A tryptophan on a β-strand is the landmark of this site, offering both a broad aromatic face and a ring nitrogen that can donate a hydrogen bond. It belongs to our target, a DUF538 family protein from the Andropogoneae grasses, and lies beside a hydrophobic patch of strands and loops. The binder is a 68-residue minibinder with two helices. All structures and binding effects described here are computed rather than measured.

Target sequence: MASSYYSLMLLLLLAATAVAEEAAAEASGGGGNATETSPPPPTAYEMLERYGFPRGILPAGVTGYELGADGAFEVYFPRACEFLLARTWLVRYEARVSGSVAAGSLTALRGISVKVLFLWLGVGEVDRAGETLSFYIGPVATSFPIDDFAESPRCRGYDAEAAASS

Starting binder: STKGMSKKEKIIYYEIKSAIHQGEFLIKIIEYIMKDKRDEFTDEEFEFYKKVKKKLEEAVKELKKMIQ

Computed backbone of the complex, before any changes:
Amino acid sequence: MASSYYSLMLLLLLAATAVAEEAAAEASGGGGNATETSPPPPTAYEMLERYGFPRGILPAGVTGYELGADGAFEVYFPRACEFLLARTWLVRYEARVSGSVAAGSLTALRGISVKVLFLWLGVGEVDRAGETLSFYIGPVATSFPIDDFAESPRCRGYDAEAAASS
Amino acid sequence: STKGMSKKEKIIYYEIKSAIHQGEFLIKIIEYIMKDKRDEFTDEEFEFYKKVKKKLEEAVKELKKMIQ
């Protein structure tokens, strides 16, 4: 029973990637015409982009952030946020995420986890090399094309009662 | 390169490559858990992870054959 189940899980991973065809075909852009105004403070998403990271590393719903001169940061959400990355990996951002940022490097991360089987494992580092992002859980890395993070995901960690506020 | 493939054949090829990549990551994560977090598991749970790892290795091997 368990053996068939895990083989089925890998086959379901294969089936899950079939949806990438639909996502790629739905590249419809919403273009806005920006009017020159006084510059507001950058959003957390804009700050990520200034350090070379795509905004989709952060889910939608950031309520605030702090960034020190040494690159130490904290990012805040209304509550814990869960979403599926690449339709496969259940990811959780805590209401308070912290770490250190430098150009192309996010280190000492706290508050970002991925569920592997039945365990939540912390992501400690994210690095950009060219068009590839590498995510680290301890010494183990996995990589994704940076384009997979062009848009911020929507949080599933908000129950149906809370989902309307975003 | 995927020269000569139809659009659908390319999508299937990259889907299989993505599944291989994810499977290899899972195998490495299970190895990490089994080594670095051994004290957090009963003997039964540890044997379960060993079985899962073996099955994932077999599945990844078969997927690699599909794109050879």

The binder's first helix runs across target Trp89 and Val140, while its second meets the target loop carrying Leu117 and Phe118. Each variant is built on the running best, initially this starting design, and compared with it. Replacements are always in the binder.

## Variant 1: position 29

Leucine in place of Ile29 yields a binder predicted to hold the target more tightly. From the first helix, isoleucine touches target Val116, Ile137 and Val140. Leucine trades Val116 for Leu121, and as the binder shifts, its Tyr49 gains a hydrogen bond to the target Val116 backbone while its Ile30 leaves target Leu117. Branching farther from the backbone may fit this hydrophobic patch better. Leu29 is carried forward.

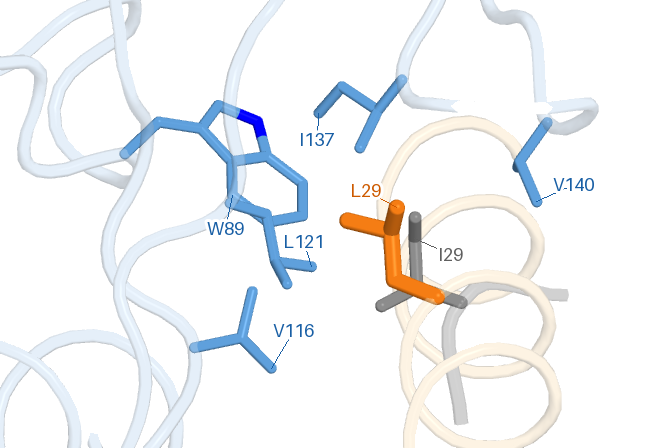
Leucine (orange) in place of Ile29 (gray), with target Trp89, Val116, Leu121, Ile137 and Val140 in blue. In every panel, a dashed line is a polar contact in that particular model; the description keeps to bonds found in a majority of the models.

## Variant 2: positions 29, 32 and 59

Methionine in place of Leu29, valine in place of Tyr32 and glutamine in place of Ala59 make the predicted interaction far weaker. No reliable binding arrangement emerges. In the running best, Leu29 meets target Leu121, Ile137 and Val140, Tyr32 covers Pro139 and Val140, and Ala59 makes no lasting contact. A floppier chain at 29 and a shorter one at 32 may loosen that cluster, but their effects cannot be separated.

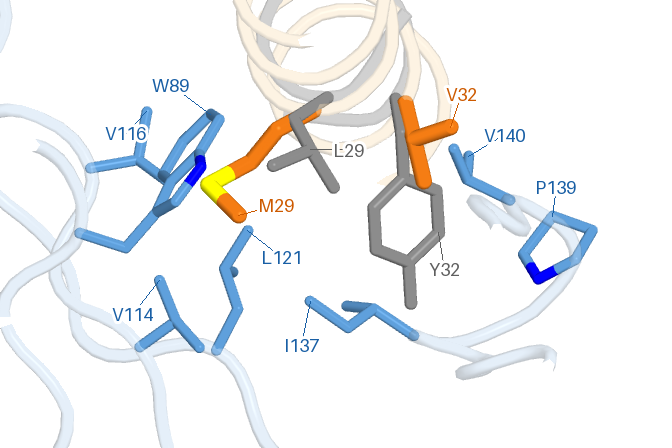
Methionine in place of Leu29 and valine in place of Tyr32, overlaid on the earlier pose near target Leu121, Ile137, Pro139 and Val140.

## Variant 3: positions 12 and 25

When you put leucine in place of Ile12 and glutamine in place of Phe25, predicted affinity falls sharply. Both sit in the first helix, Ile12 against target Tyr5 and Phe25 against Trp89, Val140, Ala141 and Thr142. The variant cannot be placed with confidence. A long, polar amide may sit poorly in the ring's old spot, though position 12 could also contribute.

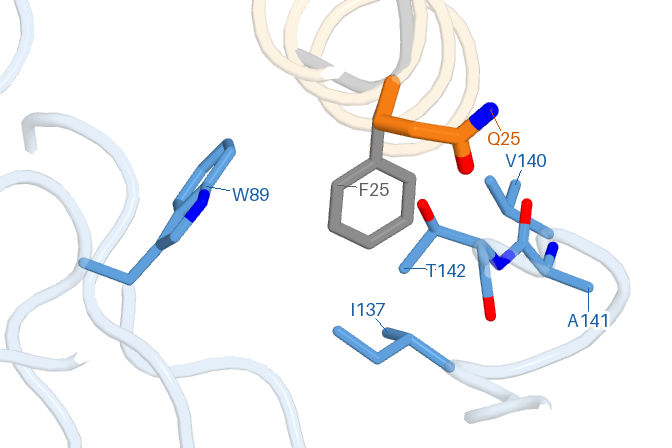
Glutamine in place of Phe25, overlaid on the earlier pose near target Trp89, Val140, Ala141 and Thr142.

## Variant 4: positions 33, 48 and 66

With phenylalanine in place of Ile33, valine in place of Phe48 and leucine in place of Met66, computed affinity decreases greatly. Ile33 normally nestles among target Val116, Leu119 and Leu121, Phe48 leans on Leu117 and Phe118, and Met66 has no regular partner. A rigid ring at 33 might crowd its neighbours, but without a dependable model of the complex that remains a guess.

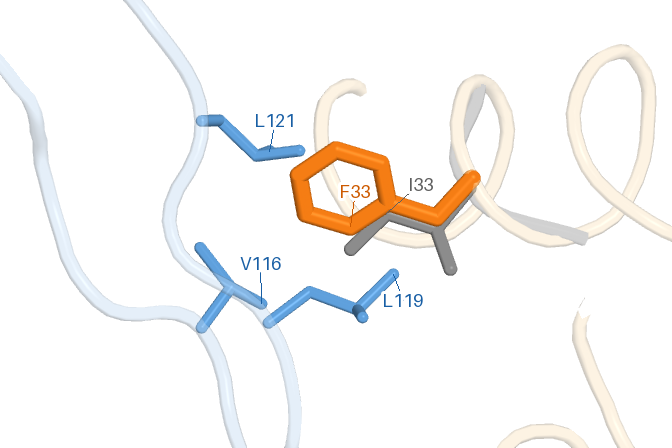
Phenylalanine in place of Ile33, overlaid on the earlier pose near target Val116, Leu119 and Leu121.

## Variant 5: positions 45 and 48

The variant with leucine in place of Glu45 and valine in place of Phe48 has a lower estimated affinity than the running best. Both second-helix positions still touch target Phe118, but 48 loses Leu117, and the shifted binder's Tyr32 loses target Val140. Leucine may be a poor substitute for glutamate's charged tip, although neither replacement is tested alone.

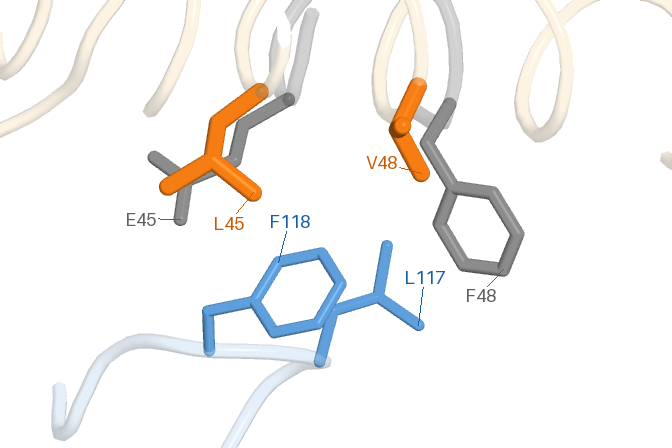
Leucine in place of Glu45 and valine in place of Phe48, beside target Leu117 and Phe118.

## Variant 6: position 49

Arginine in place of Tyr49 yields a binder predicted to be looser. From the second helix, tyrosine hydrogen-bonds to the backbone of target Val116 and Phe118 and rests against Leu117 and Phe118. Arginine engages only Leu117, through packing and a backbone bond. Binder Ile30 and Lys37 gain contacts, while Glu40, Glu45 and Phe48 lose some. A hydroxyl on a rigid ring probably suits this loop better than a flexible, charged chain.

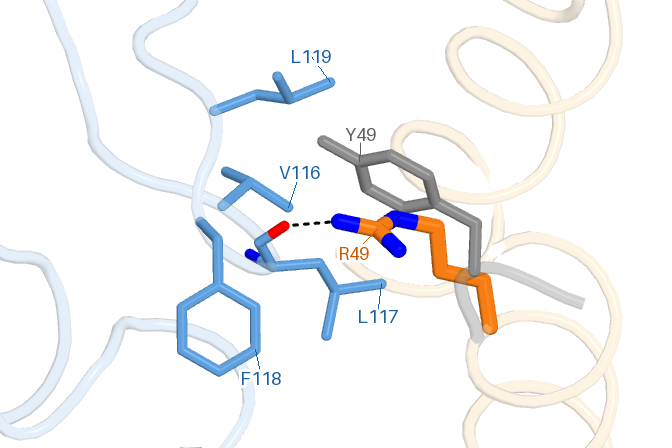
Arginine in place of Tyr49, beside target Val116, Leu117, Phe118 and Leu119.

## Variant 7: position 48

Relative to the running best, threonine in place of Phe48 makes the modelled interaction stronger. Phenylalanine touches target Leu117 and Phe118, whereas the small, polar threonine keeps only Phe118. The contacts do not explain the gain, but a large ring appears unnecessary here. Thr48 joins Leu29 in the running best.

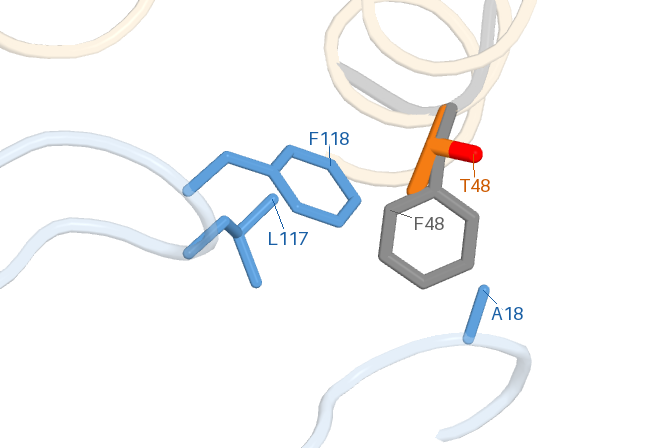
Threonine in place of Phe48 near target Ala18, Leu117 and Phe118, with the old binder overlaid on the new pose.

## Variant 8: positions 19 and 22

When you put histidine in place of Ala19 and serine in place of Gln22, predicted affinity holds. The binder moves, and position 19 loses its contact with target Ser7. Glutamine hydrogen-bonds to target Trp89 and touches Phe144, while serine only grazes Trp89. These first-helix contacts seem dispensable, or the movement compensates for them. Neither replacement is kept.

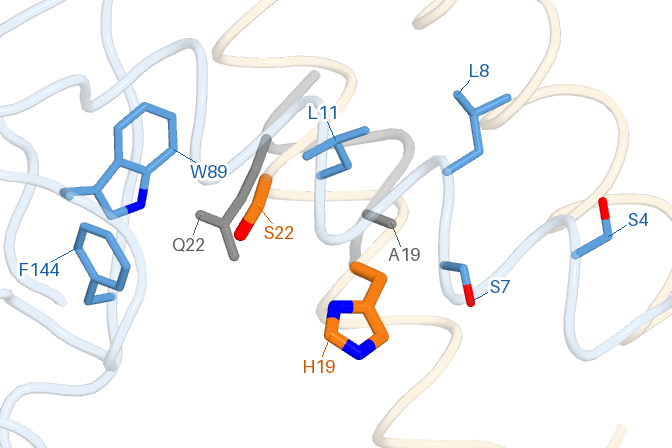
Histidine in place of Ala19 and serine in place of Gln22, with target Ser7, Trp89 and Phe144.

## Variant 9: position 15

Following the introduction of leucine in place of Glu15, computed affinity is maintained. Glutamate touches target Ser3, and after a shift leucine touches target Ala15 instead. This part of the first helix may simply exchange one partner near the target's N-terminus for another. Glu15 stays.

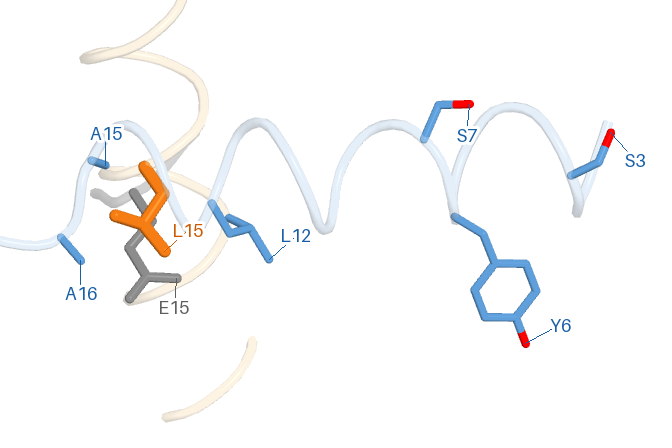
Leucine in place of binder Glu15, with target Ser3, Tyr6, Leu12 and Ala15.

## Variant 10: position 45

With tryptophan in place of Glu45, affinity is estimated to be far lower than that of the running best. Glutamate lies against target Phe118, but the variant finds no convincing position on the target. Together with variant 5, this suggests that a hydrophobic side chain is unwelcome at 45 despite its aromatic neighbour, with bulk perhaps adding to the cost.

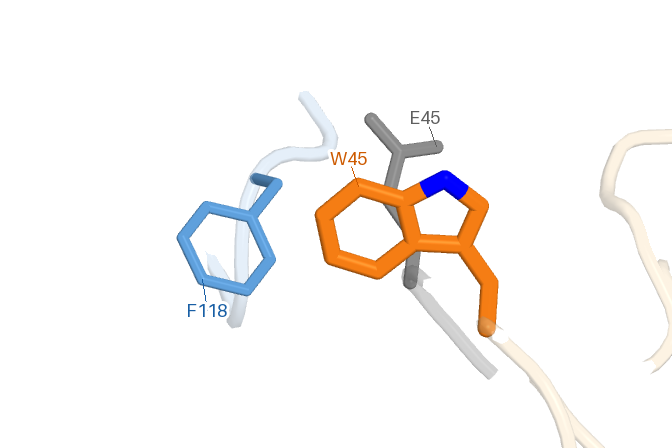
Tryptophan in place of Glu45, beside target Phe118.

## Variant 11: position 48

Tryptophan in place of Thr48 yields a binder predicted to be about equivalent to the running best. Both side chains touch target Phe118, though the binder sits differently. There seems to be room for a large ring here but no reward for it, so size alone cannot explain threonine's advantage over phenylalanine. Thr48 stays.

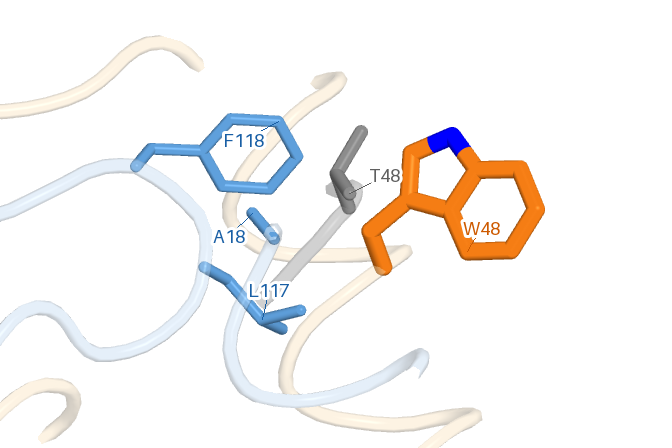
Tryptophan in place of Thr48, near target Ala18, Leu117 and Phe118.

## Variant 12: positions 25 and 56

Threonine in place of Phe25 and alanine in place of Leu56 make the predicted interaction stronger. Threonine gives up target Val140 and Ala141, keeps Trp89 and Thr142, and adds a hydrogen bond to Thr142. As the binder resettles, its Leu29 reaches target Trp89 and its Gln22 leaves Phe144.

A short hydroxyl side chain may match this strand in a way the longer glutamine of variant 3 cannot. Position 56, in the second helix, has no consistent target contact before or after, but could act indirectly. Both replacements are carried forward.

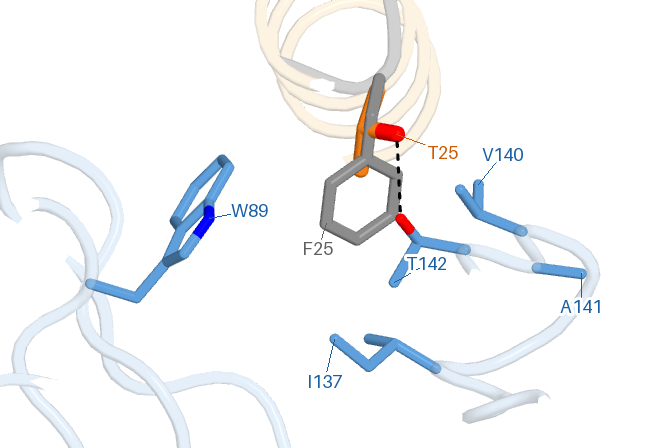
Threonine in place of Phe25, with target Trp89, Val140, Ala141 and Thr142.

## Variant 13: positions 25 and 49

When you put asparagine in place of Thr25 and lysine in place of Tyr49, expected affinity falls steeply, and no trustworthy complex results. The variant removes both the hydroxyl that bonds to target Thr142 and the tyrosine that now bonds to the backbone of Val116, Phe118 and Leu119. Variant 6 makes the loss of tyrosine a likely contributor, though asparagine may share the blame.

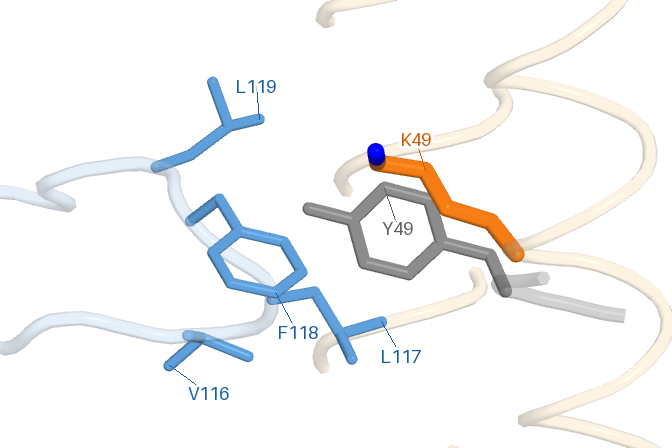
Lysine in place of Tyr49, beside target Val116, Leu117, Phe118 and Leu119.

## Variant 14: positions 23 and 39

With leucine in place of Gly23 and lysine in place of Asp39, modelled affinity is essentially maintained. The binder shifts, but neither first-helix position keeps hold of the target before or after, which probably explains why added bulk and a reversed charge matter so little. Neither is kept.

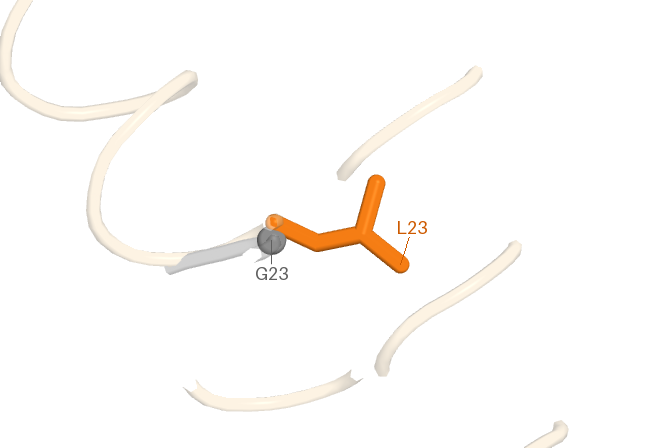
Leucine in place of Gly23, with no target residue near enough to show.

## Variant 15: positions 22, 41 and 55

The variant with asparagine in place of Gln22, isoleucine in place of Phe41 and glutamate in place of Lys55 has a higher estimated affinity than the running best. Asparagine preserves the hydrogen bond to target Trp89 and adds packing against Thr88 and Trp89. Position 41, in the loop between the helices, still touches target Leu119, and 55 remains without a stable partner.

The binder also shifts, bringing its Tyr32 to target Gly138 and its Lys37 to Leu119. Smaller side chains at 22 and 41 may allow a closer fit, but the credit belongs to the set, and all three are carried forward.

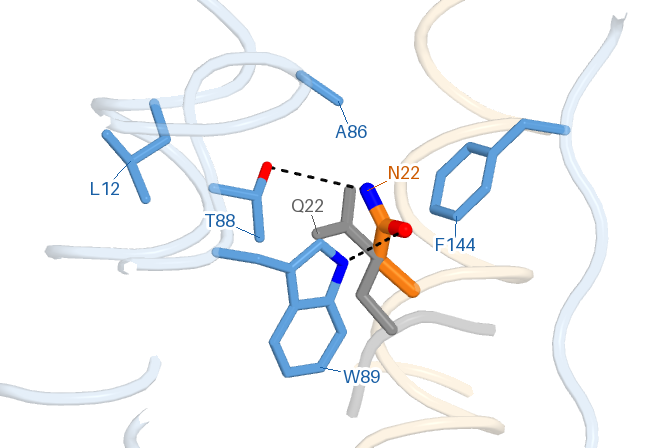
Asparagine in place of Gln22, with target Thr88, Trp89 and Phe144.

## Variant 16: positions 21 and 40

Glutamine in place of His21 and aspartate in place of Glu40 yield a binder predicted to match the running best. Glutamine retains histidine's hydrogen bond to the target Ser143 backbone but loses the one to Thr142. Aspartate, like glutamate, touches target Leu119, while a shift takes binder Tyr32 off Val140. The surviving contacts apparently suffice, but neither replacement is kept.

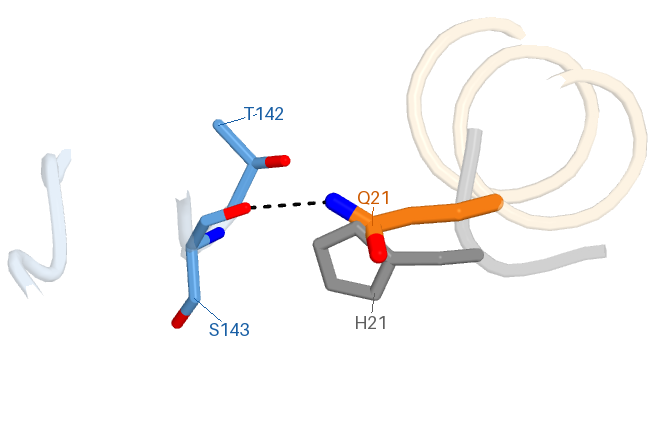
Glutamine in place of His21, beside target Thr142 and Ser143.

## Variant 17: position 37

Arginine in place of Lys37 makes the computed interaction neither stronger nor weaker. Lysine, late in the first helix, rests on target Leu119. Arginine merely brushes Leu119, Trp120 and Leu121, and binder Tyr32 loses target Gly138. Either long, positive side chain seems acceptable, and Lys37 stays.

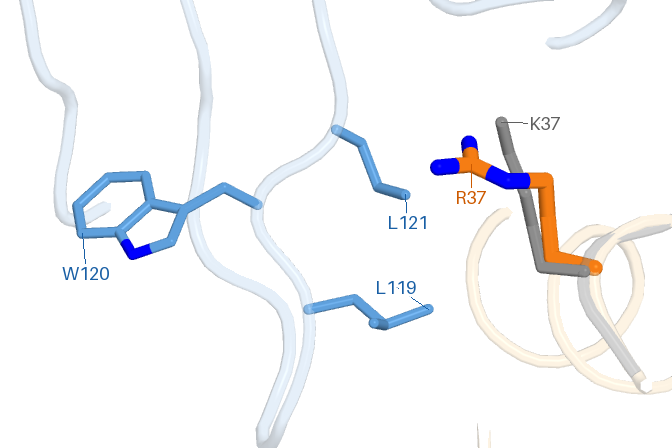
Arginine in place of Lys37 near target Leu119, Trp120 and Leu121, with the old binder overlaid on the new pose.

## Variant 18: positions 49 and 59

When you put leucine in place of Tyr49 and tyrosine in place of Ala59, predicted affinity falls. Leucine still touches target Leu117 and Phe118 but loses Val116 and the backbone hydrogen bonds. Tyr59 just skims target Leu10 and Leu13, where alanine has no firm contact. In the shifted complex, binder Leu26, Leu29 and Lys37 lose target Trp89, Leu121 and Leu119, respectively. Hydrophobic contact alone probably cannot replace Tyr49, although position 59 may contribute too.

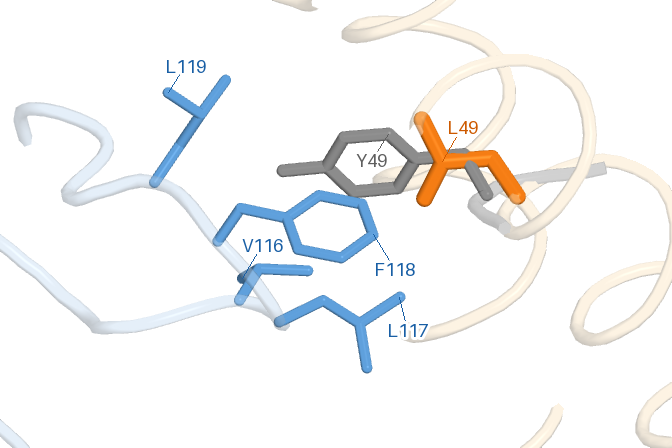
Leucine in place of Tyr49, beside target Val116, Leu117, Phe118 and Leu119.

## What this target wants

The best design overall is variant 15, which differs from the start by Asn22, Thr25, Leu29, Ile41, Thr48, Glu55 and Ala56. It is predicted to bind far better than the starting binder, with a confidently modelled interface.

Final binder: STKGMSKKEKIIYYEIKSAIHNGETLIKLIEYIMKDKRDEITDEEFETYKKVKKEAEEAVKELKKMIQ

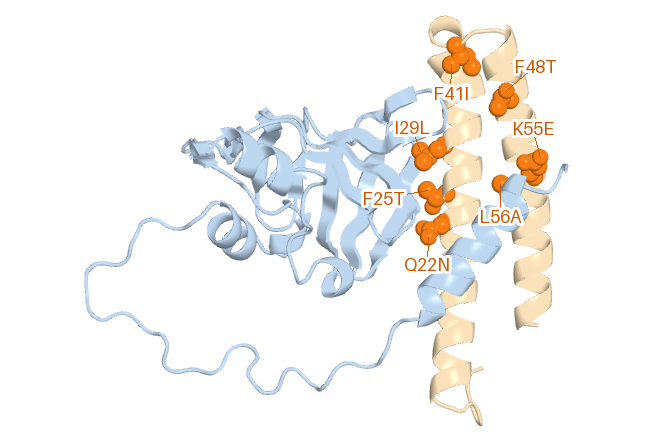
The final complex, with the target in pale blue, the binder in pale orange and the side chains that differ from the start as orange spheres.

The predictions favor a hydrophobic centre with hydrogen bonds on either side. In the centre, binder Leu29, Tyr32 and Ile33 cover the target patch formed by Val116, Leu119, Leu121 and Ile137 through Val140. Leucine is preferred to isoleucine at 29, and the combinations containing Met29 and Val32, or Phe33, fare badly.

On one side, compact polar residues face the target's strands: Asn22 bonds to Trp89, Thr25 to Thr142, and His21 to Thr142 and Ser143. Positions 21 and 22 tolerate some variation, while variants with an amide at 25 do poorly, though all this evidence comes from combined replacements.

On the other side, Tyr49 supplies both a ring and a hydroxyl to the target stretch from Val116 to Leu119, and every variant lacking it is predicted to bind more weakly. Next to target Phe118, the predictions favor glutamate at 45 and threonine over phenylalanine at 48. They argue against adding hydrophobic bulk just because that neighbour is aromatic, since tryptophan gains nothing at 48 and costs a great deal at 45.